Substitutions in an antibody Fv against ferrous iron transport protein A

The target is ferrous iron transport protein A from Ignisphaera aggregans: MASNSSIATLESLARNTKFKIKDIIAGHGLKQRLLQMGFVPGTEGFVVNNTGGHVVVYIRNSQVGISKGIAKKIYVEIV

The starting Fv, numbered sequentially along each chain: VH: QVQLVQSGAEVKKPGASVKVSCKASGYTFTDDRMHWVRQAPGQGLEWMGEIDPEDGTTNYNEKFNTRVTMTRDTSTSTVYMELSSLRSEDTAVYYCVLRVYDDDDELLIYWGQGTTVTVSS VL: DIQLTQSPSFLSASVGDRVTITCSASTSVFNFEWYQQKPGKAPKLLIYTADELYSGVPSRFSGSGSGTEFTLTISSLQPEDFATYYCHQYNPYSSTFGQGTKLEIK

A model of the two together, with the target as the first chain:
């Protein structure tokens, strides 16, 4: 599903929500670091936990935790 | 210091095309997308689309999709917006807009000075 | 298409007043901004990310909200604040401006 009504930030997703990375809206340095961590457009994952100060996702065969501030910059499509 | 300098005012007849340029300086031209926004006299702001100057990919507002073309020339650090099949309602000021995130990931936003396009018979 | 609707469209107020402008989105938006525009000038960014003050903007301006409802507040109007205000959202698919709120001196 690839419509504007399904796009959200990673920070906004509830536990167990499946997503596909769409874009990262951030400065060059942060964007490059997130791409290196596996947040590449087209990559699928799901939210493991979003109840603390971090969002934990499963992506590229790994669990990855990122701060809520960073998660607000990662745009995803809900699958 | 980032600067966006646009081409001068244009007067066109209905049915013609206009191509507005926006020359960028003071940052790495290919790092950030360039947007185009227009404003008709007495009206609100209207987003027309954006271009990624690195690879030339575009994303247009559906309202303009059949009539707008955005391109870039990386050798001159210039983006272009061309609007075809002009009508009187296309009379507006056209702005290029740059959104840049600095080293602290804080937003910096820059607007070109605006280009007035007048469409009249 | 995401629609942004501002309220009110027109507001008359006096220097020193507290002013509130609201913006309603047709669906949840995440990269939300407020702009100020004076006649003959390009818009100026006031607030980004819903509640962060842009560099050089006076602290009497503040933003709040999330999801579909957002608010711009000016705590004590100054003569230079009489302008048109626009809400704005941006995502990887689209950018949308509200219709504007014209704030005039009473």
């Amino acid at each position: 599903m690839a419509s504007n009504s399904s796009i959200a930030t990673l920070e906004s997703l509830a536990r167990n929500t499946k997503f596909k990375i769409k874009d990262i809206i951030a400065g060059h340095g942060l964007k490059q670091r997130l791409l290196q961590m596996g947040f590449v457009p087209g990559t699928e994952g799901f939210v493991v936990n979003n109840t603390g100060g971090h969002v934990v996702v499963y992506i590229r065969n790994s669990q990855v935790g990122i701060s809520k501030g960073i998660a607000k910059k990662i745009y995803v499509e809900i699958v | 210091q980032v600067q966006l300098v646009q081409s001068g005012a244009e007067v066109k007849k209905p049915g013609a095309s206009v191509k507005v340029s926006c020359k960028a300086s003071g940052y790495t031209f290919t790092d950030d997308r360039m947007h185009w926004v227009r404003q008709a006299p007495g009206q609100g702001l209207e987003w027309m689309g954006e271009i990624d100057p690195e690879d030339g990919t575009t994303n247009y507002n559906e309202k303009f999709n059949t009539r707008v073309t955005m391109t870039r020339d990386t050798s001159t650090s210039t983006v272009y917006m061309e609007l075809s099949s002009l009508r009187s309602e296309d009379t507006a000021v056209y702005y290029c807009v740059l959104r840049v995130y600095d080293d602290d990931d804080e937003l910096l936003i820059y607007w070109g000075q605006g280009t007035t396009v007048t469409v009249s018979s | 298409d995401i629609q942004l609707t501002q309220s009110p469209s027109f507001l008359s107020a006096s220097v020193g007043d507290r002013v509130t402008i609201t913006c309603s989105a047709s669906t949840s938006v995440f990269n939300f901004e407020w702009y100020q525009q004076k006649p003959g000038k390009a818009p100026k960014l006031l607030i980004y990310t819903a509640d962060e003050l842009y560099s050089g903007v006076p602290s009497r301006f503040s933003g709040s909200g999330s999801g579909t409802e957002f608010t711009l507040t000016i705590s004590s109007l100054q003569p230079e604040d009489f302008a048109t205000y626009y809400c704005h959202q941006y995502n990887p698919y689209s950018s949308t401006f509200g219709q504007g709120t014209k704030l005039e001196i009473k």

All structures and binding effects here are computational predictions, not measurements.

The predicted effect of light F30->L with light Y93->H on binding is negative. In the parent sequence, F30 in CDR-L1 packs against target A8, T9, S12 and Y75, while Y93 in CDR-L3 lies against target N4, I7, K22 and E77 and hydrogen-bonds to E77. Both replacements are smaller and may fill their sites less well, but the mutant cannot be placed reliably on the target. The starting Fv remains the parent sequence.

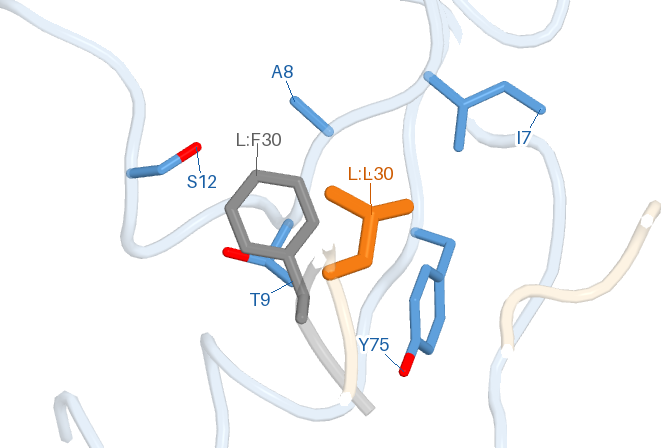
Light F30->L near target A8, T9, S12 and Y75, with the old side chain gray, the new one orange and target residues blue. These views use one predicted model apiece and draw its polar contacts as dashes; the text counts only contacts that most of the models share.

Heavy D31->H seems to leave predicted affinity intact. The aspartate in CDR-H1 only grazes target H28, and the histidine makes no lasting contact, so little appears to be lost or gained. The parent sequence is unchanged.

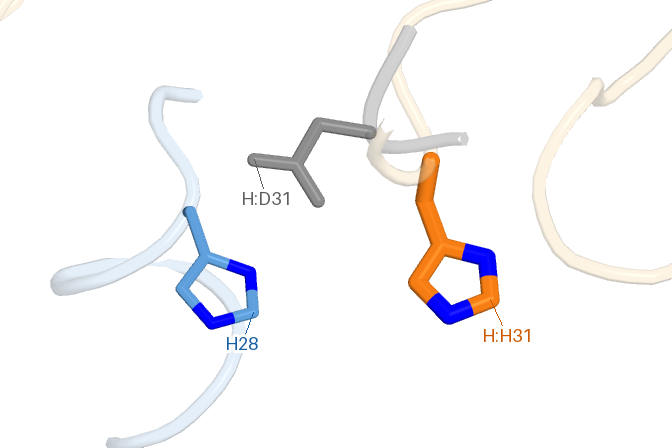
Heavy D31->H beside target H28.

The next mutant combines light F30->W, Y90->T and Y93->D, and is predicted to bind much more weakly than the parent sequence. Y90 in CDR-L3 normally rests against target I25. Threonine and aspartate remove aromatic surface from that loop, while tryptophan may be too bulky for the F30 site. No dependable complex emerges to separate these explanations, and the mutant is dropped.

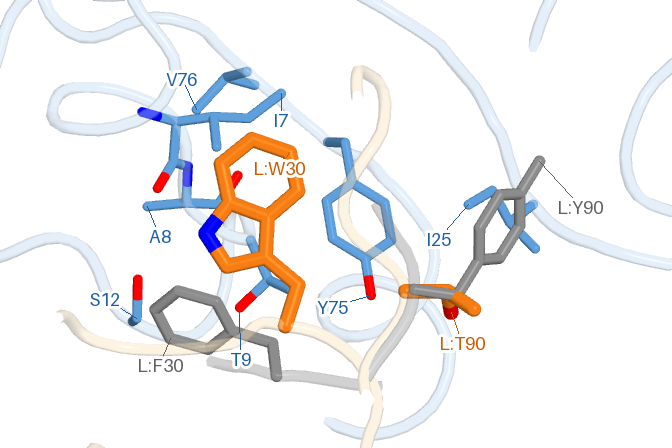
Light F30->W and Y90->T, laid onto the parent's pose, near target A8, T9, I25 and Y75.

Versus the parent sequence, the mutant with light P92->F and Y93->D is predicted to be by far the weaker binder. P92 sits among target I7, K22, D23, I25 and Y75. Proline is compact and restricts the backbone, so phenylalanine could both crowd the site and loosen CDR-L3, while aspartate brings a negative charge toward target E77. The mutant's position on the target is uncertain, and neither substitution is kept.

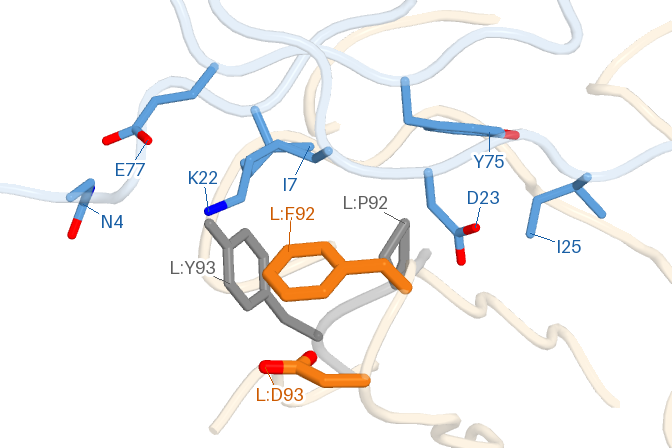
Light P92->F and Y93->D near target I7, K22, D23, I25 and E77.

The mutant with heavy D31->V, heavy Y101->V and light Y90->K is expected to bind much less avidly than the parent sequence. Heavy Y101 in CDR-H3 covers target I25, A26 and G27, and light Y90 also meets I25. Valine offers far less reach than tyrosine, and lysine puts a charge beside a nonpolar side chain. Disruption of this patch is a plausible cause, although no binding mode is clear. The parent sequence stays.

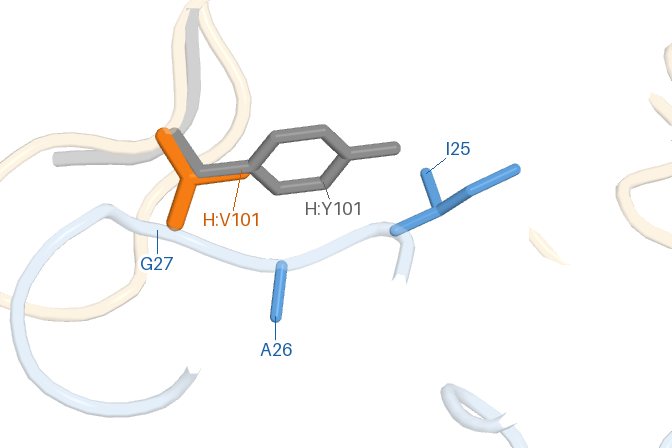
Heavy Y101->V, laid onto the parent's pose, beside target I25, A26 and G27.

Predicted affinity for the mutant with light P92->N and S94->D goes down. S94 merely brushes target N4, so the proline has more to lose, and a polar, more flexible asparagine may be a poor partner for target I7 and I25. With no reliable pose, a cost from the new aspartate remains possible too. Both are discarded.

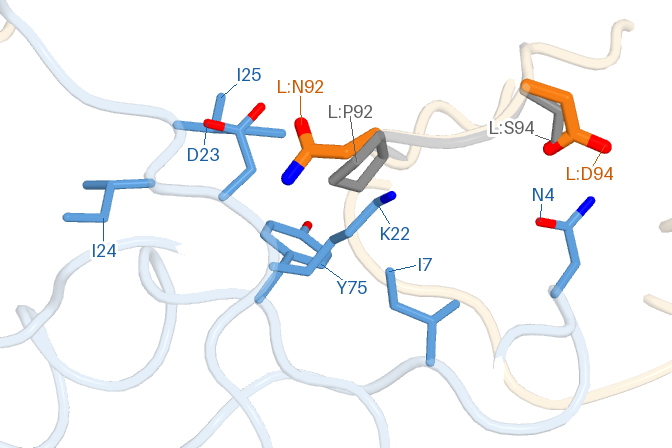
Light P92->N and S94->D, laid onto the parent's pose, near target N4, I7, I25 and Y75.

The predicted effect of heavy R33->Q, heavy D105->N and light S94->R is strongly negative. Heavy R33 in CDR-H1 forms a salt bridge with target D23, though it also lies near the like charge of target K31. Heavy D105 in CDR-H3 pairs with target K73 and hydrogen-bonds to the backbone of target G27. Neutral amides cannot form either salt bridge, which may be why the mutant finds no settled position. It is not carried forward.

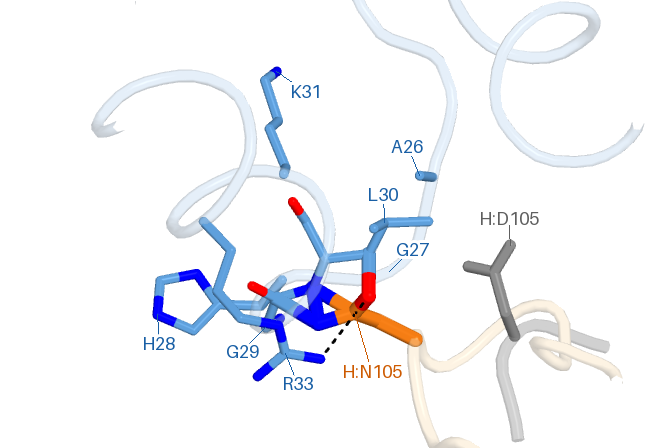
Heavy D105->N near target A26, G27, L30 and K31.

Heavy T57->G with heavy I109->L seems to leave modelled affinity about where it was. Neither position, in CDR-H2 and CDR-H3 respectively, touches the target consistently before or after, which fits the neutral result. The parent sequence is retained.

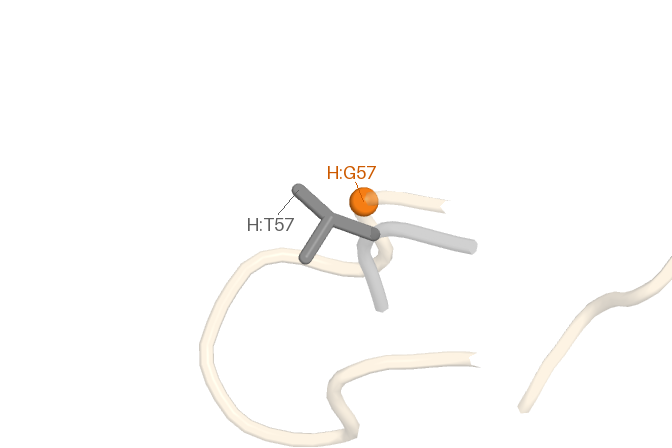
Heavy T57->G, with no target residue close enough to be drawn.

The next mutant carries heavy D105->F, light P92->Y and light Y93->R, and is computed to bind far more weakly than the parent sequence. Phenylalanine cannot supply the charge for target K73 or a side-chain hydrogen bond to target G27. Tyrosine adds bulk at the proline site, and arginine replaces the ring lying against target I7. The complex is too uncertain to apportion the loss, and the mutant is set aside.

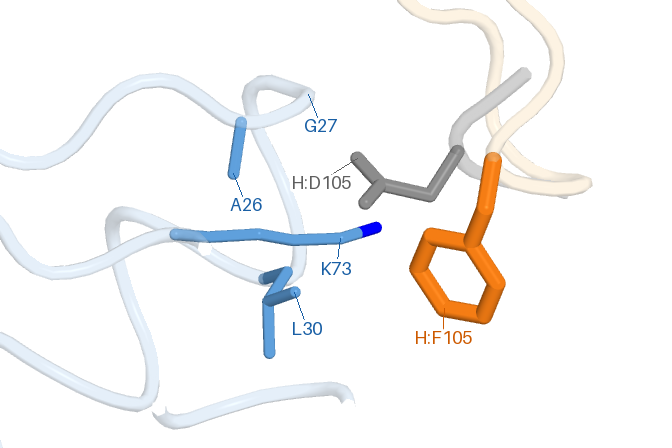
Heavy D105->F, laid onto the parent's pose, near target A26, G27, L30 and K73.

Versus the parent sequence, light N31->D is predicted to give a much weaker binder. This CDR-L1 asparagine has only a glancing contact with target Y75, yet the mutant has no trustworthy pose. The contacts do not explain so large a loss. Aspartate is almost the same size, so the added charge or the missing hydrogen-bond donor may matter. N31 stays.

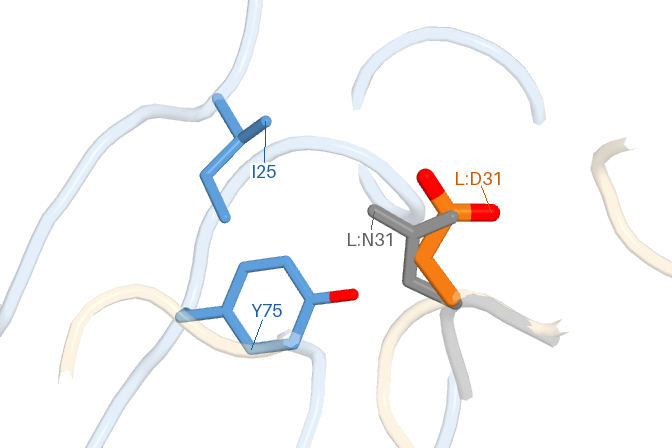
Light N31->D, laid onto the parent's pose, near target I25 and Y75.

The mutant with light F30->L and Y93->F is expected to bind less avidly than the parent sequence. Phenylalanine keeps the ring at 93 but cannot hydrogen-bond to target E77, and the docking is again unresolved. Both F30->L mutants fall behind, which suggests that leucine covers target A8, T9 and S12 less well, though each also changes Y93. The parent sequence stands.

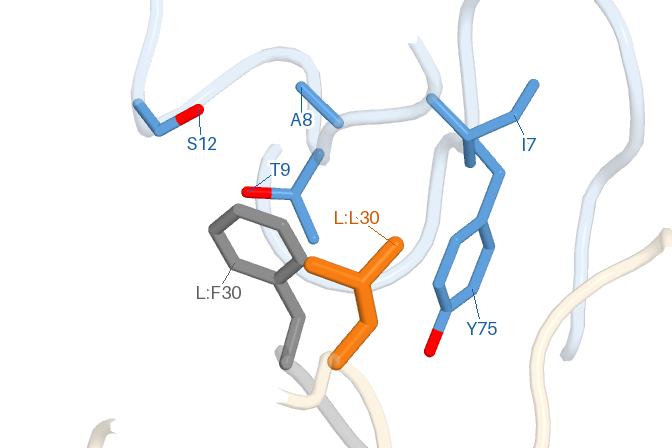
Light F30->L near target I7, A8, T9, S12 and Y75.

Predicted affinity for the mutant with light Y93->E and S94->T goes up. Of the tyrosine's contacts, glutamate keeps only the packing against target I7, and threonine loses the faint touch on target N4. Nearby, light N91 begins to pack against I7. These contacts do not readily account for the gain, which may reflect a small shift of CDR-L3 and cannot be assigned to either substitution. This mutant becomes the parent sequence.

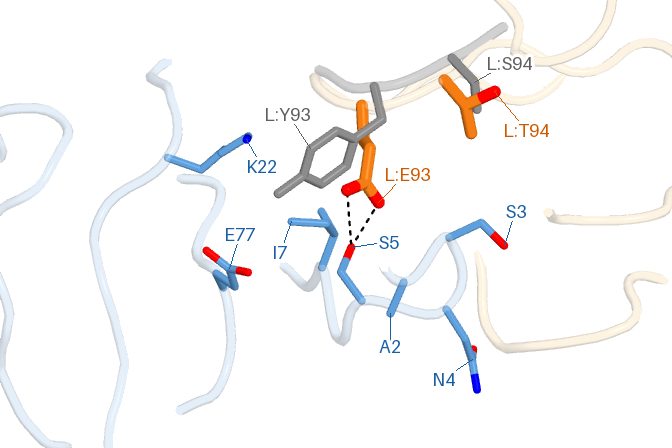
Light Y93->E and S94->T near target N4, I7, K22 and E77.

The predicted effect of heavy Y101->F, heavy D105->E and light E93->Y is sharply negative. Phenylalanine removes the hydroxyl from the ring that lies on target I25 and A26, glutamate lengthens the acid facing target K73, and tyrosine reverses one of the substitutions just adopted. The heavy-chain changes are chemically mild, but no credible pose is found and the cause is unclear. The parent sequence keeps light E93 and T94.

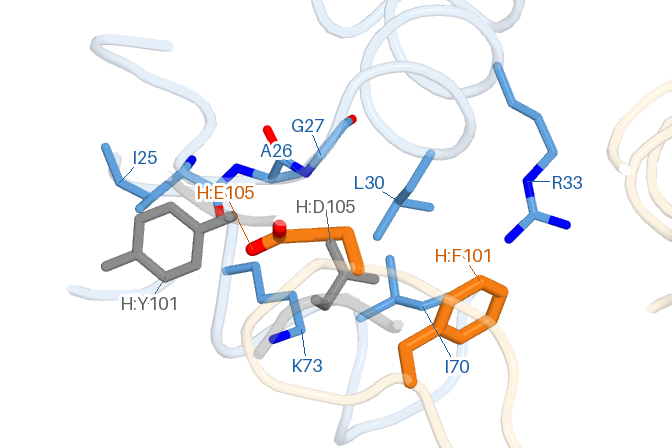
Heavy D105->E and Y101->F near target I25, A26, G27, L30 and K73.

Heavy D31->Y, heavy R33->S and light F30->W together seem to diminish predicted affinity greatly. In this parent sequence, heavy D31 only skims target H28 and heavy R33 has no stable contact, whereas light F30 still packs against target A8, T9, S12 and Y75. As with the earlier F30->W mutant, the complex is poorly defined. Tryptophan may be oversized here, although it is not tested alone. None of these is kept.

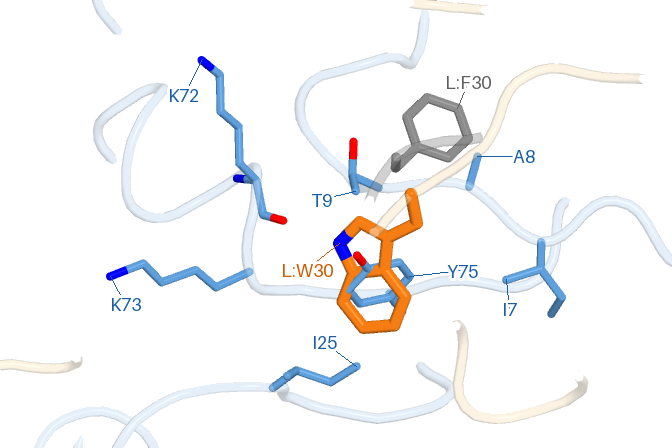
Light F30->W, laid onto the parent's pose, near target A8, T9 and Y75.

Heavy D105->E is evaluated on its own, and this binder is predicted to bind more strongly than the parent sequence. Glutamate preserves the salt bridge to target K73 and the hydrogen bond to the target G27 backbone, and adds packing against target A26 and L30. The extra methylene probably supplies nonpolar contact without sacrificing the charge pair. The earlier loss with this substitution therefore points to its companions, heavy Y101->F and light E93->Y, or to the combination. E105 joins the parent sequence.

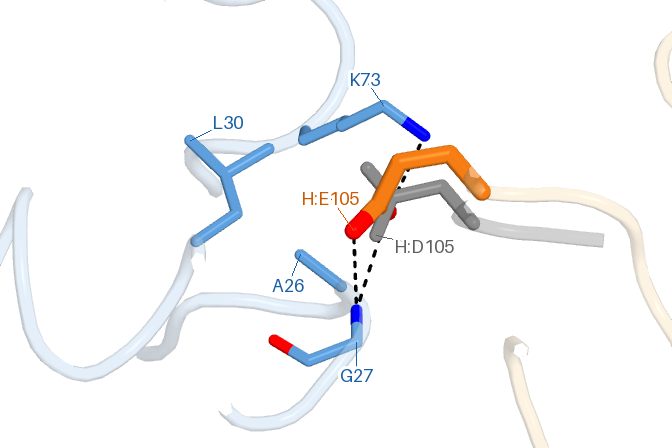
Heavy D105->E near target A26, G27, L30 and K73.

Versus the parent sequence, the mutant with heavy D31->N, heavy D32->Y and light F32->L is predicted to be the stronger binder. None of these positions holds a steady contact beforehand. Now heavy N31 packs against target H28, and heavy Y32 lies on target G27 and hydrogen-bonds to the H28 backbone, while light L32 stays out of contact. Heavy Y101 also regains G27, and light E93 packs against target K22 and forms a salt bridge with it. Fuller coverage of the exposed backbone around G27 is a plausible explanation, though no substitution is isolated. All three enter the parent sequence.

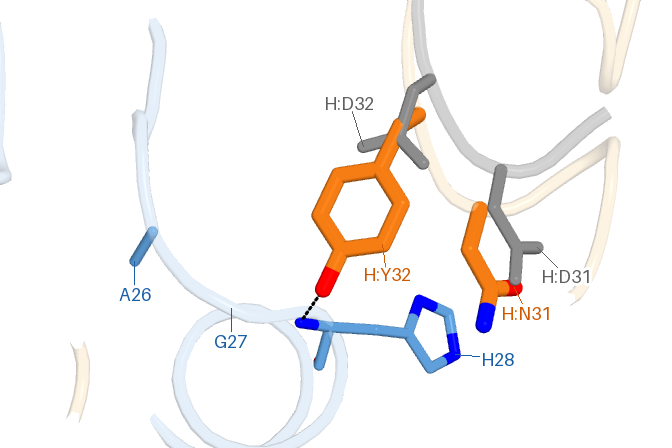
Heavy D32->Y and D31->N beside target A26, G27 and H28.

The mutant with light F30->P, N91->A and E93->V is expected to bind less avidly than the parent sequence. Proline keeps target A8 and picks up Y75 but loses T9 and S12, while alanine keeps target I7 but loses Y75. Valine relieves the like-charge approach to target E77, yet gives up the K22 salt bridge, a hydrogen bond to target S3 and packing on I7. Light P92 also slips away from target K22. New hydrogen bonds, from the heavy E105 backbone to target K73 and from light N31 to target Y75, apparently do not compensate. The mutant is dropped.

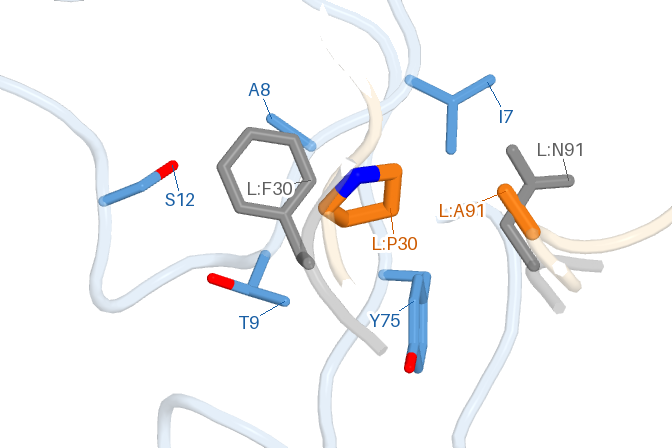
Light F30->P and N91->A near target I7, A8, T9, S12 and Y75.

The best design overall carries heavy D31->N, D32->Y and D105->E, and light F32->L, Y93->E and S94->T. It is predicted to bind far better than the starting Fv, with moderate confidence in the modelled interface.

Its sequence is: VH: QVQLVQSGAEVKKPGASVKVSCKASGYTFTNYRMHWVRQAPGQGLEWMGEIDPEDGTTNYNEKFNTRVTMTRDTSTSTVYMELSSLRSEDTAVYYCVLRVYDDDEELLIYWGQGTTVTVSS VL: DIQLTQSPSFLSASVGDRVTITCSASTSVFNLEWYQQKPGKAPKLLIYTADELYSGVPSRFSGSGSGTEFTLTISSLQPEDFATYYCHQYNPETSTFGQGTKLEIK

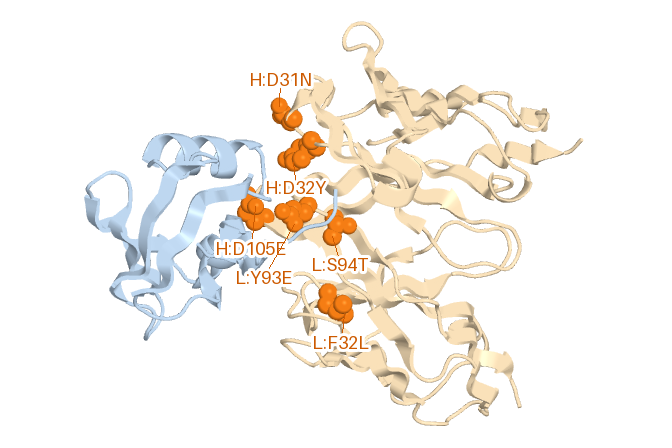
The final complex, with the target pale blue, the binder pale orange and side chains that differ from the start as orange spheres.

On the heavy chain, the predictions favor close coverage of target I25 through H28, with tyrosines at 101 and 32 and asparagine at 31. Position 105 favors an acid that can reach target K73 and the G27 backbone, and glutamate over aspartate is the only gain traced to a single substitution. Heavy R33 pairs with target D23 in the final model, where framework heavy E62 also hydrogen-bonds to the target A2 backbone.

On the light chain, they favor phenylalanine at 30 against target A8, T9 and S12, tyrosine at 90 against I25, asparagine at 91 against I7 and Y75, and compact proline at 92 among K22, D23, I25 and Y75. Glutamate at 93, adopted together with threonine at 94, pairs with target K22 despite the nearby target E77.

The predictions disfavor aspartate at light 31, even though that position makes little contact. They also disfavor mutants that resize light F30, replace light P92, light Y90 or heavy Y101, or remove the charge at heavy 105, but these warnings rest on combined substitutions and are less certain for any one position.